Target, an (S)-ureidoglycine aminohydrolase cupin domain-containing protein from Alphaproteobacteria (possibly just one domain of it): MATPSIVSFDSVSPEREESLPAAEKLISGTPHQLTENIYEGASGKFFTGFWSSDIGKWHVNYDGEEEFCHILEGEIILTSTEGEAQEFRAGDRFVVPAGFTGTWETVVPCKKLYVISLVG

Starting binder, a 90-residue miniprotein: ELLYAIIGYEEKRNVIVIYIFAKDGKLLLKAELDVSKEFGEIEIWSKHYSYEESKEILNKIKDDIKNIRELVLNGEFKPNDVYKAEIILN

Predicted structure:
Amino acid sequence: MATPSIVSFDSVSPEREESLPAAEKLISGTPHQLTENIYEGASGKFFTGFWSSDIGKWHVNYDGEEEFCHILEGEIILTSTEGEAQEFRAGDRFVVPAGFTGTWETVVPCKKLYVISLVG
Amino acid sequence: ELLYAIIGYEEKRNVIVIYIFAKDGKLLLKAELDVSKEFGEIEIWSKHYSYEESKEILNKIKDDIKNIRELVLNGEFKPNDVYKAEIILN
């Protein structure tokens, strides 16, 4: 069988998916979101692409997944349910570990490169 | 069928924004109303509903939209505020 081809982001024309946080999770604003998923691994457990969000705040729960984020534009705040808050802006990179529960707040309209791995 | 609606205010463009979405967050209908204009001049975008269906859906929350417009004009509805509603379709 032939080896799979290397996937260049520049050669992919992803579907643009628009969404909002689930209604019960939304705290403030109207954080209209756009997702452009570039690649899904053969296992169905690996995803990478771009995501953007308008200003807003909502509850997040990373049950069963972990995420690498590289902020390309804007500013966000992640706050744990225990109150620990961290701010990230353009150029910053971080990981949201599996099991993280808290809030995401987009303070300045943002865009990120993400890599998501499902755990389990 | 149960739909979720949120109404917000984008200060930079001076528009009321309306998003209608499914329980899982999938966007079904977007609308914008310039604060200086009447409800009848609402702009609508949807890949899911026809124009006629979209107008029918928005009409179910017409009074909410008009009330939020009044609150924006009075300075009582801020860009970070959100109004939430549910819409039931037959």

The site on the target consists mostly of loops. It takes in a short piece of strand at E18 and S19, then L20, P21, A22 and the helical A23, and continues through L26 to T30 and on to H32, with R16 and I55 also contributing.

The binder meets it with strand side chains: Y4, I6, Y19 and F21 lie against a patch formed by the target's L20, A23, L26, T30 and H32. Binder G25, L27 and N80 make backbone-to-backbone hydrogen bonds with target L20, E18 and G29, respectively.

All structures and binding outcomes here are computer predictions, not measurements. Each step makes a substitution in the reference, meaning the best design so far, and is compared with it.

## Step 1: Y19→L

The Y19→L variant versus the reference: it is predicted to bind far more weakly. Binder Y19, on the second strand, rests against target L20, T30 and H32, and with leucine no reliable complex emerges. Leucine is hydrophobic but shorter and lacks a flat ring, so it probably cannot cover this partly polar surface.

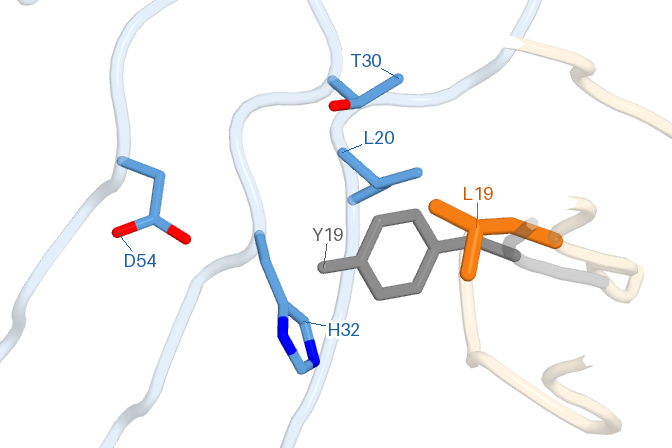
Y19→L beside target L20, T30, H32 and D54, with the old side chain gray, the new one orange and target residues blue. These views use one predicted model apiece and draw its polar contacts as dashes; the text goes by what most predictions agree on, which may be fewer bonds.

## Step 2: V17→T

V17→T is worth a look because it severely impairs predicted binding. Binder V17, on the same strand, only grazes target T30, yet the variant has no dependable placement. Threonine keeps valine's shape while trading a methyl for a hydroxyl, which suggests that nonpolar character matters here.

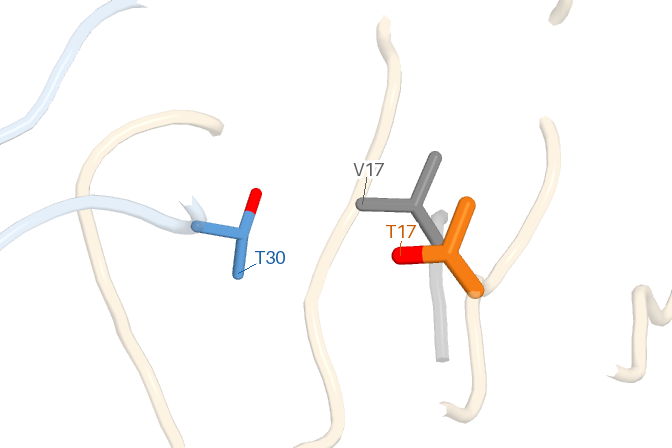
V17→T with target T30.

## Step 3: D81→E

For D81→E, the predicted outcome is essentially no change in affinity. This binder loop residue brushes target G29 both before and after. The charge is preserved, and the extra methylene seems to find nothing useful to do. The reference stays.

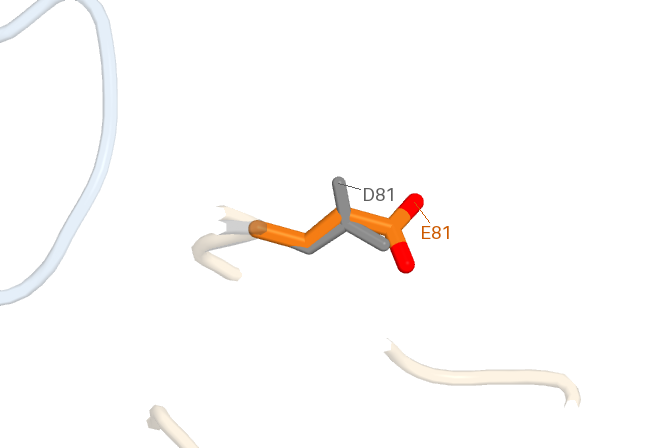
D81→E, with no target residue near enough to draw.

## Step 4: E10→V

Let's consider E10→V. It hurts predicted binding badly. Binder E10, on the first strand, lies near target D54, so removing one of these like charges might seem helpful. Instead, the model loses confidence in how the partners meet. The contacts do not explain this, but an apparent repulsion is evidently no guarantee that a residue is dispensable.

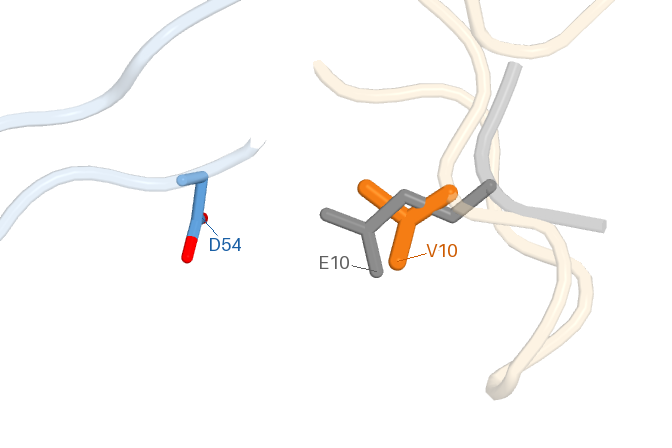
E10→V with target D54.

## Step 5: V17→A

Here is how the V17→A variant fares: it is expected to bind much worse. Valine's light touch on target T30 gives way to an uncertain pose. Alanine is nonpolar but small, and less suited to a strand. Read alongside threonine, it suggests that the position needs both bulk and hydrophobicity, perhaps partly to support the binder's own sheet.

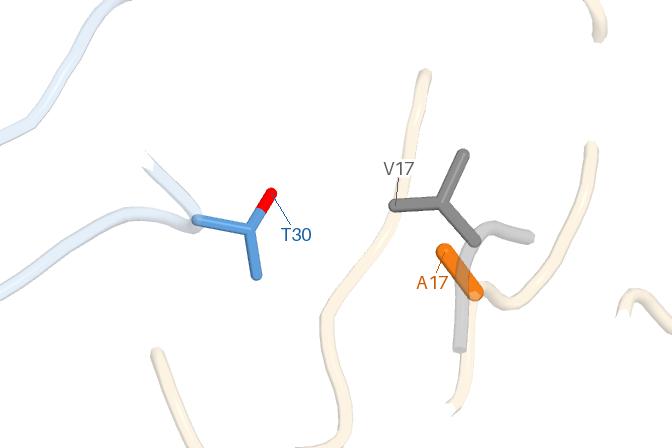
V17→A with target T30.

## Step 6: Y19→I

Y19→I is likely a major setback for binding. Like leucine, isoleucine yields no trustworthy arrangement to replace tyrosine's contacts with target L20, T30 and H32. Since isoleucine suits strands well, poor strand preference is an unlikely common cause. Tyrosine's ring, reach or hydroxyl is the more plausible requirement, though these variants cannot separate them.

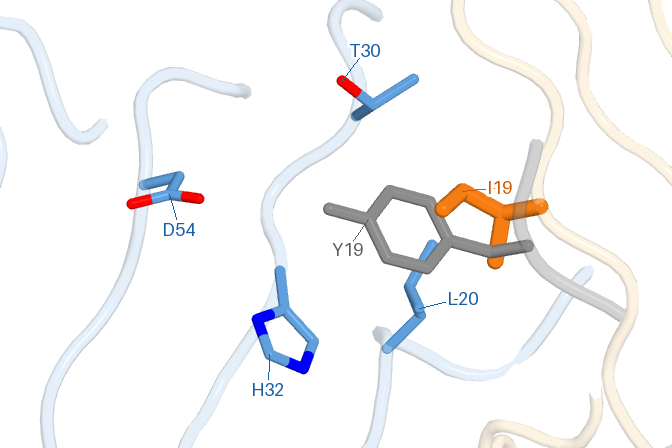
Y19→I with target L20, T30, H32 and D54.

## Step 7: I6→H

Set against the reference, the I6→H variant has far weaker predicted binding. Binder I6, on the first strand, nestles against target L20, L26 and T30, whereas the histidine variant cannot be placed with confidence. A polar ring is probably a poor partner for the leucines, since burying its nitrogens is costly without hydrogen bonds to compensate.

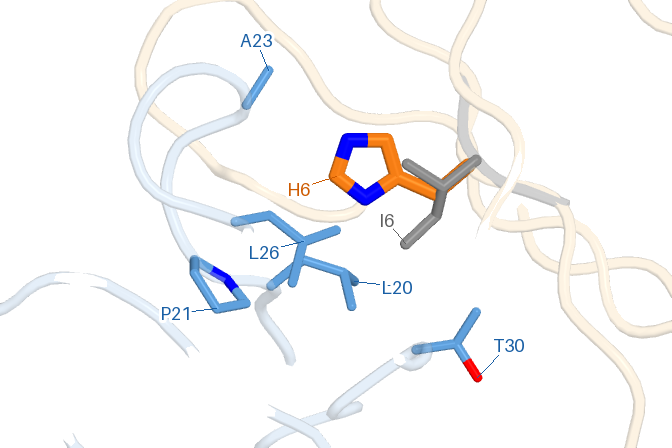
I6→H, laid onto the earlier design's pose, with target L20, P21, A23, L26 and T30.

## Step 8: K84→F

K84→F deserves attention because it sharply reduces modelled binding. Binder K84, on the fifth strand, lies against target L26 and hydrogen-bonds to its backbone. Phenylalanine could offer a nonpolar surface, but its side chain cannot donate a hydrogen bond. That loss, or the ring's bulk, may be why no convincing complex is found.

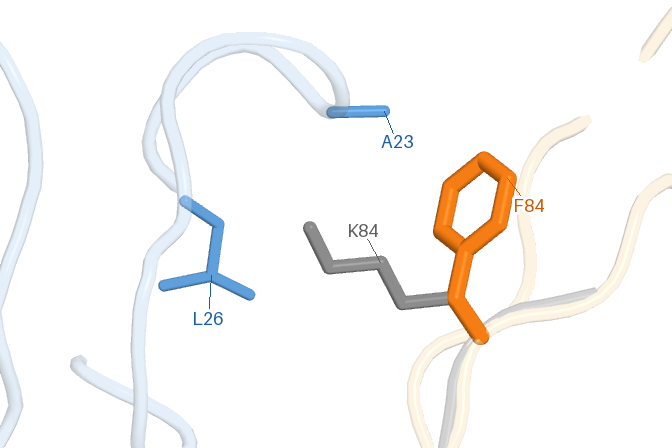
K84→F, laid onto the earlier design's pose, with target A23 and L26.

## Step 9: I7→Y

The prediction for I7→Y is a large loss of affinity. Binder I7 has only marginal contact with target T30, and with tyrosine the binding mode becomes uncertain. So slight a contact explains little. Neighbors along a strand point in opposite directions, so the larger ring may disturb the binder's own packing behind I6.

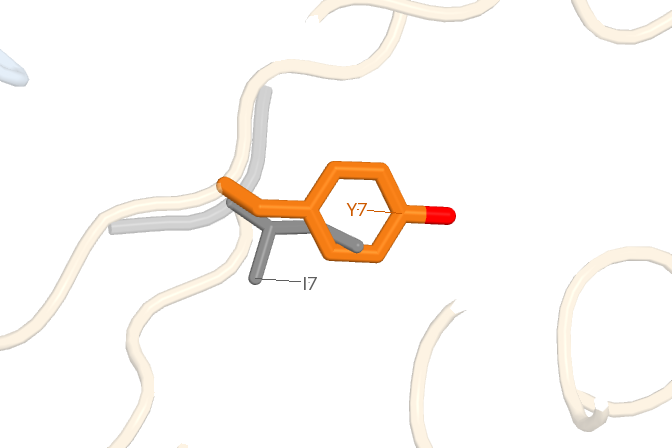
I7→Y, with no target residue in drawing range.

## Step 10: V82→I

Now take V82→I. It does serious harm to predicted binding. Binder V82 sits in a loop against target S28 and G29, and adding a single carbon leaves no credible pose. Glycine has no side chain, so the approach here is directly onto backbone, where there may be little room for a longer branched hydrocarbon.

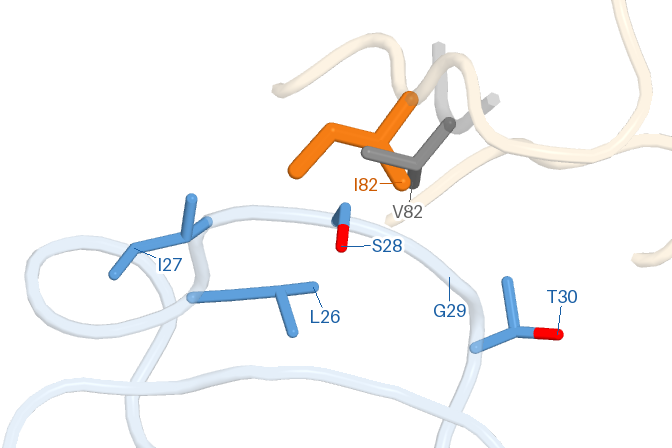
V82→I with target L26, I27, S28, G29 and T30.

## Step 11: I6→Q

As for the I6→Q variant, it is computed to bind much worse. Isoleucine's packing against target L20, L26 and T30 again gives way to an unresolved complex. Glutamine is flexible where histidine's ring is rigid, but both are polar and neither branches next to the backbone. Together they point to a need for a compact hydrophobic side chain.

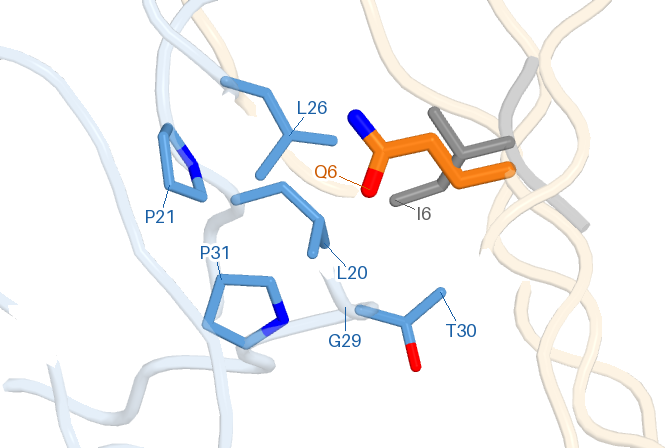
I6→Q with target L20, P21, L26, G29, T30 and P31.

## Step 12: A22→E

A22→E is likely a large improvement in binding, and the variant becomes the reference. Neither alanine nor glutamate at this binder loop position makes a lasting contact with the target, so contacts do not account for the gain. Glutamate might steady the turn leading to binder G25 and L27, or act through longer-range electrostatics, but both ideas are conjecture.

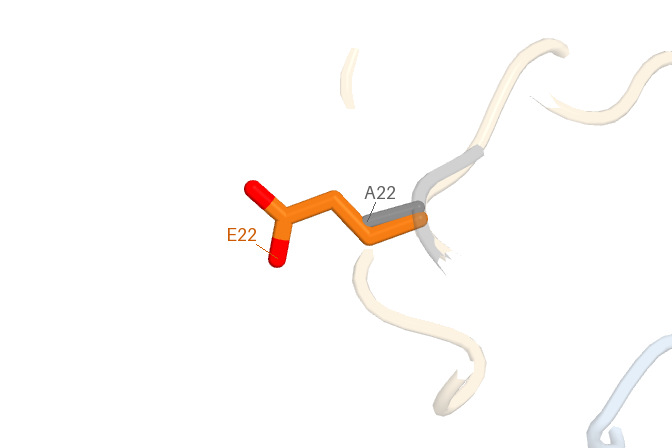
The binder's A22→E, with no target residue close enough to show.

## Step 13: Y51→E

The Y51→E variant versus the new reference: predicted binding is about the same. The position lies in the binder's first helix and has no persistent target contact with either side chain. Added negative charge is therefore not helpful everywhere, which hints that the previous gain depends on location. The reference keeps Y51.

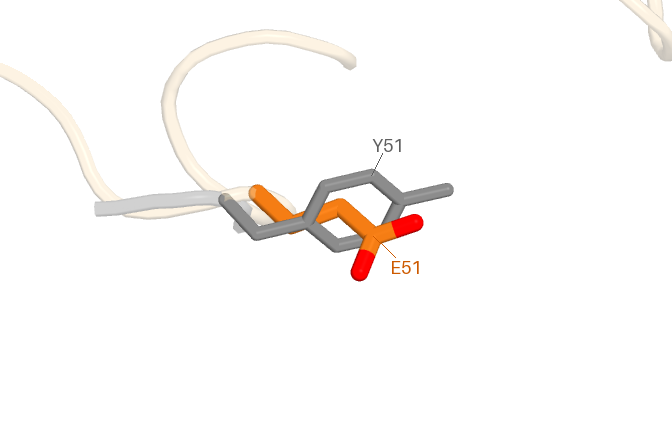
Y51→E, with no target residue near enough to appear.

## Step 14: F21→I

F21→I merits a look because it improves predicted binding. Binder F21, on the second strand, contacts target L20 and A23, while isoleucine keeps only L20. Meanwhile binder I6 picks up target A23 and gives up T30. The smaller, strand-favoring side chain may let the hydrophobic cluster settle into a better fit. This variant, carrying A22→E + F21→I, becomes the reference.

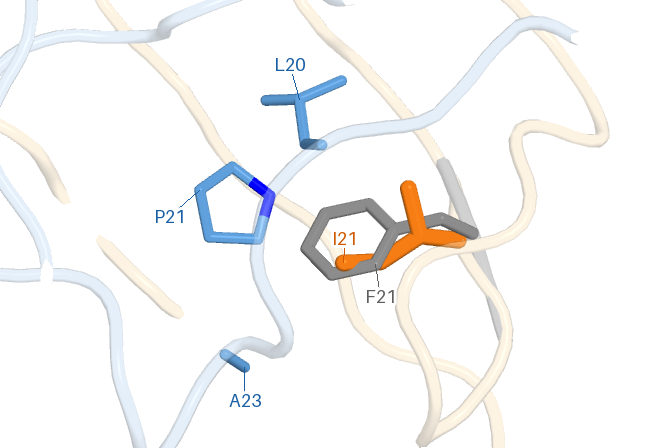
F21→I with target L20, P21 and A23.

## Step 15: Y4→P

For Y4→P, the model predicts no real change in affinity. Proline, early in the binder's first strand, touches target A23 just as tyrosine does, although binder V82 loses its packing against target G29. A small nonpolar ring apparently suffices for alanine's methyl group. With no gain, Y4 stays.

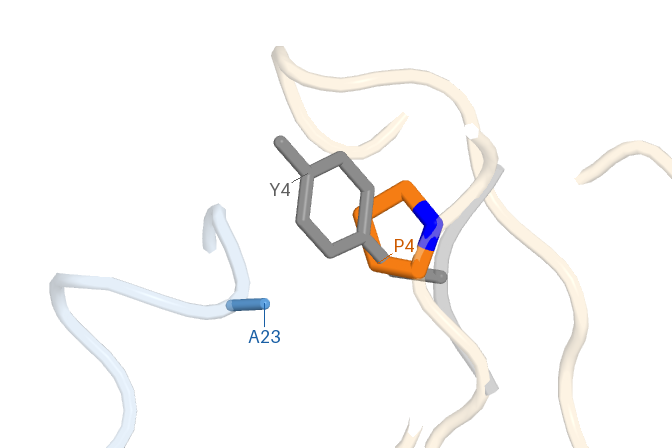
Y4→P with target A23.

## Step 16: K23→E

Let's turn to K23→E. It leaves predicted binding about where it is. This binder loop residue only skims the target's A22 and A23, whichever side chain it carries. Tolerance of a charge reversal suggests that it faces mostly solvent, and the substitution is not kept.

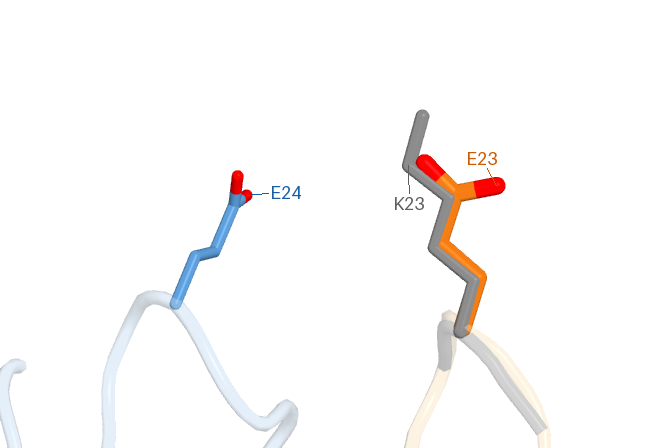
The binder's K23→E with target E24.

## Step 17: V82→N

Here is the result for the V82→N variant: it is expected to bind about equally well. Valine's packing against target S28 and G29 is exchanged for packing against L26 and a hydrogen bond to the G29 backbone. A small amide suits exposed backbone, and the trade appears even, so V82 remains. Asparagine may offset its size with a bond that isoleucine cannot make, although isoleucine was tested in an earlier reference.

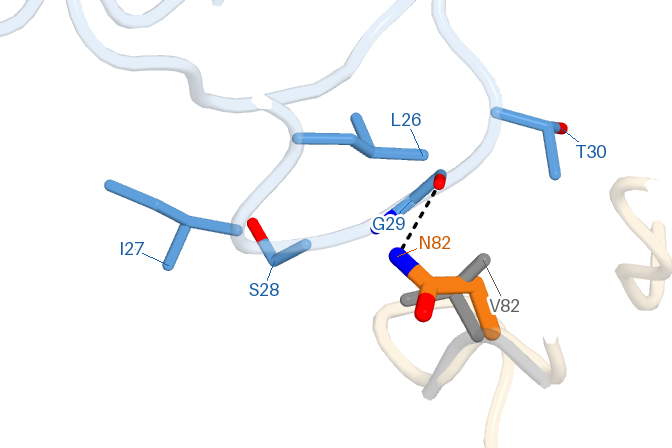
V82→N with target L26, I27, S28, G29 and T30.

## Step 18: A5→Q

A5→Q is likely a wash for binding. Neither residue at this position on the binder's first strand keeps in contact with the target. Elsewhere, binder K84 gains packing against target A23 while binder V82 loses it against G29. These shifts seem to cancel or to matter little, and the reference is unchanged.

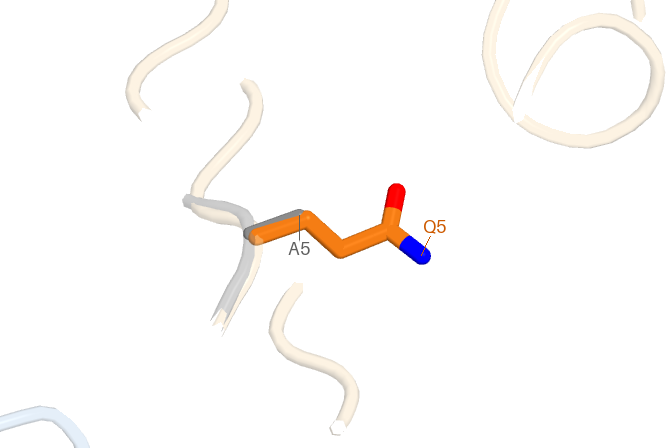
A5→Q, with no target residue close enough to draw.

## What this target wants from a binder

The best design carries F21→I + A22→E and is predicted to bind far better than the start, with a confidently modelled interface.

Its sequence is: ELLYAIIGYEEKRNVIVIYIIEKDGKLLLKAELDVSKEFGEIEIWSKHYSYEESKEILNKIKDDIKNIRELVLNGEFKPNDVYKAEIILN

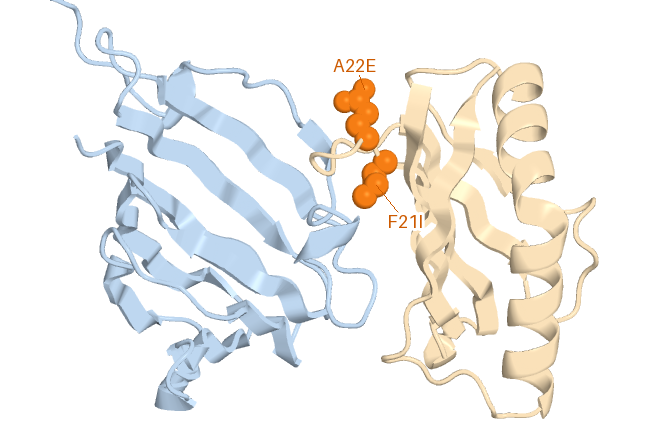
The whole final complex, with the target pale blue, the binder pale orange and the side chains that differ from the start as orange spheres.

The predictions favor a close-fitting hydrophobic cluster around target L20. Binder I6 covers target L20, A23 and L26, and isoleucine does better than phenylalanine beside L20 at binder position 21. Tyrosine is preferred at binder position 19, spanning target L20, T30 and H32, and valine at 17, which now rests against T30.

Around that cluster, the modelled interface holds the target by its backbone. Binder G25, L27 and N80 retain their hydrogen bonds to target L20, E18 and G29, with L27 also lying against target E18 and H32. Binder K84 bonds to the backbone of target A23 and L26, suggesting a need for a long hydrogen-bond donor. Binder position 82 accepts valine or asparagine against the target's L26 to G29 loop. Glutamate is strongly favored over alanine at binder position 22, though it makes no steady contact, while positions 4, 5, 23, 51 and 81 tolerate the replacements tried.

The predictions argue against polar residues at binder position 6, threonine or alanine at 17, leucine or isoleucine at 19, isoleucine at 82 and phenylalanine at 84, as well as I7→Y and E10→V. All these losses arise in the starting design and leave no reliable pose, so they say more about what to avoid in that design than about exactly which interaction fails.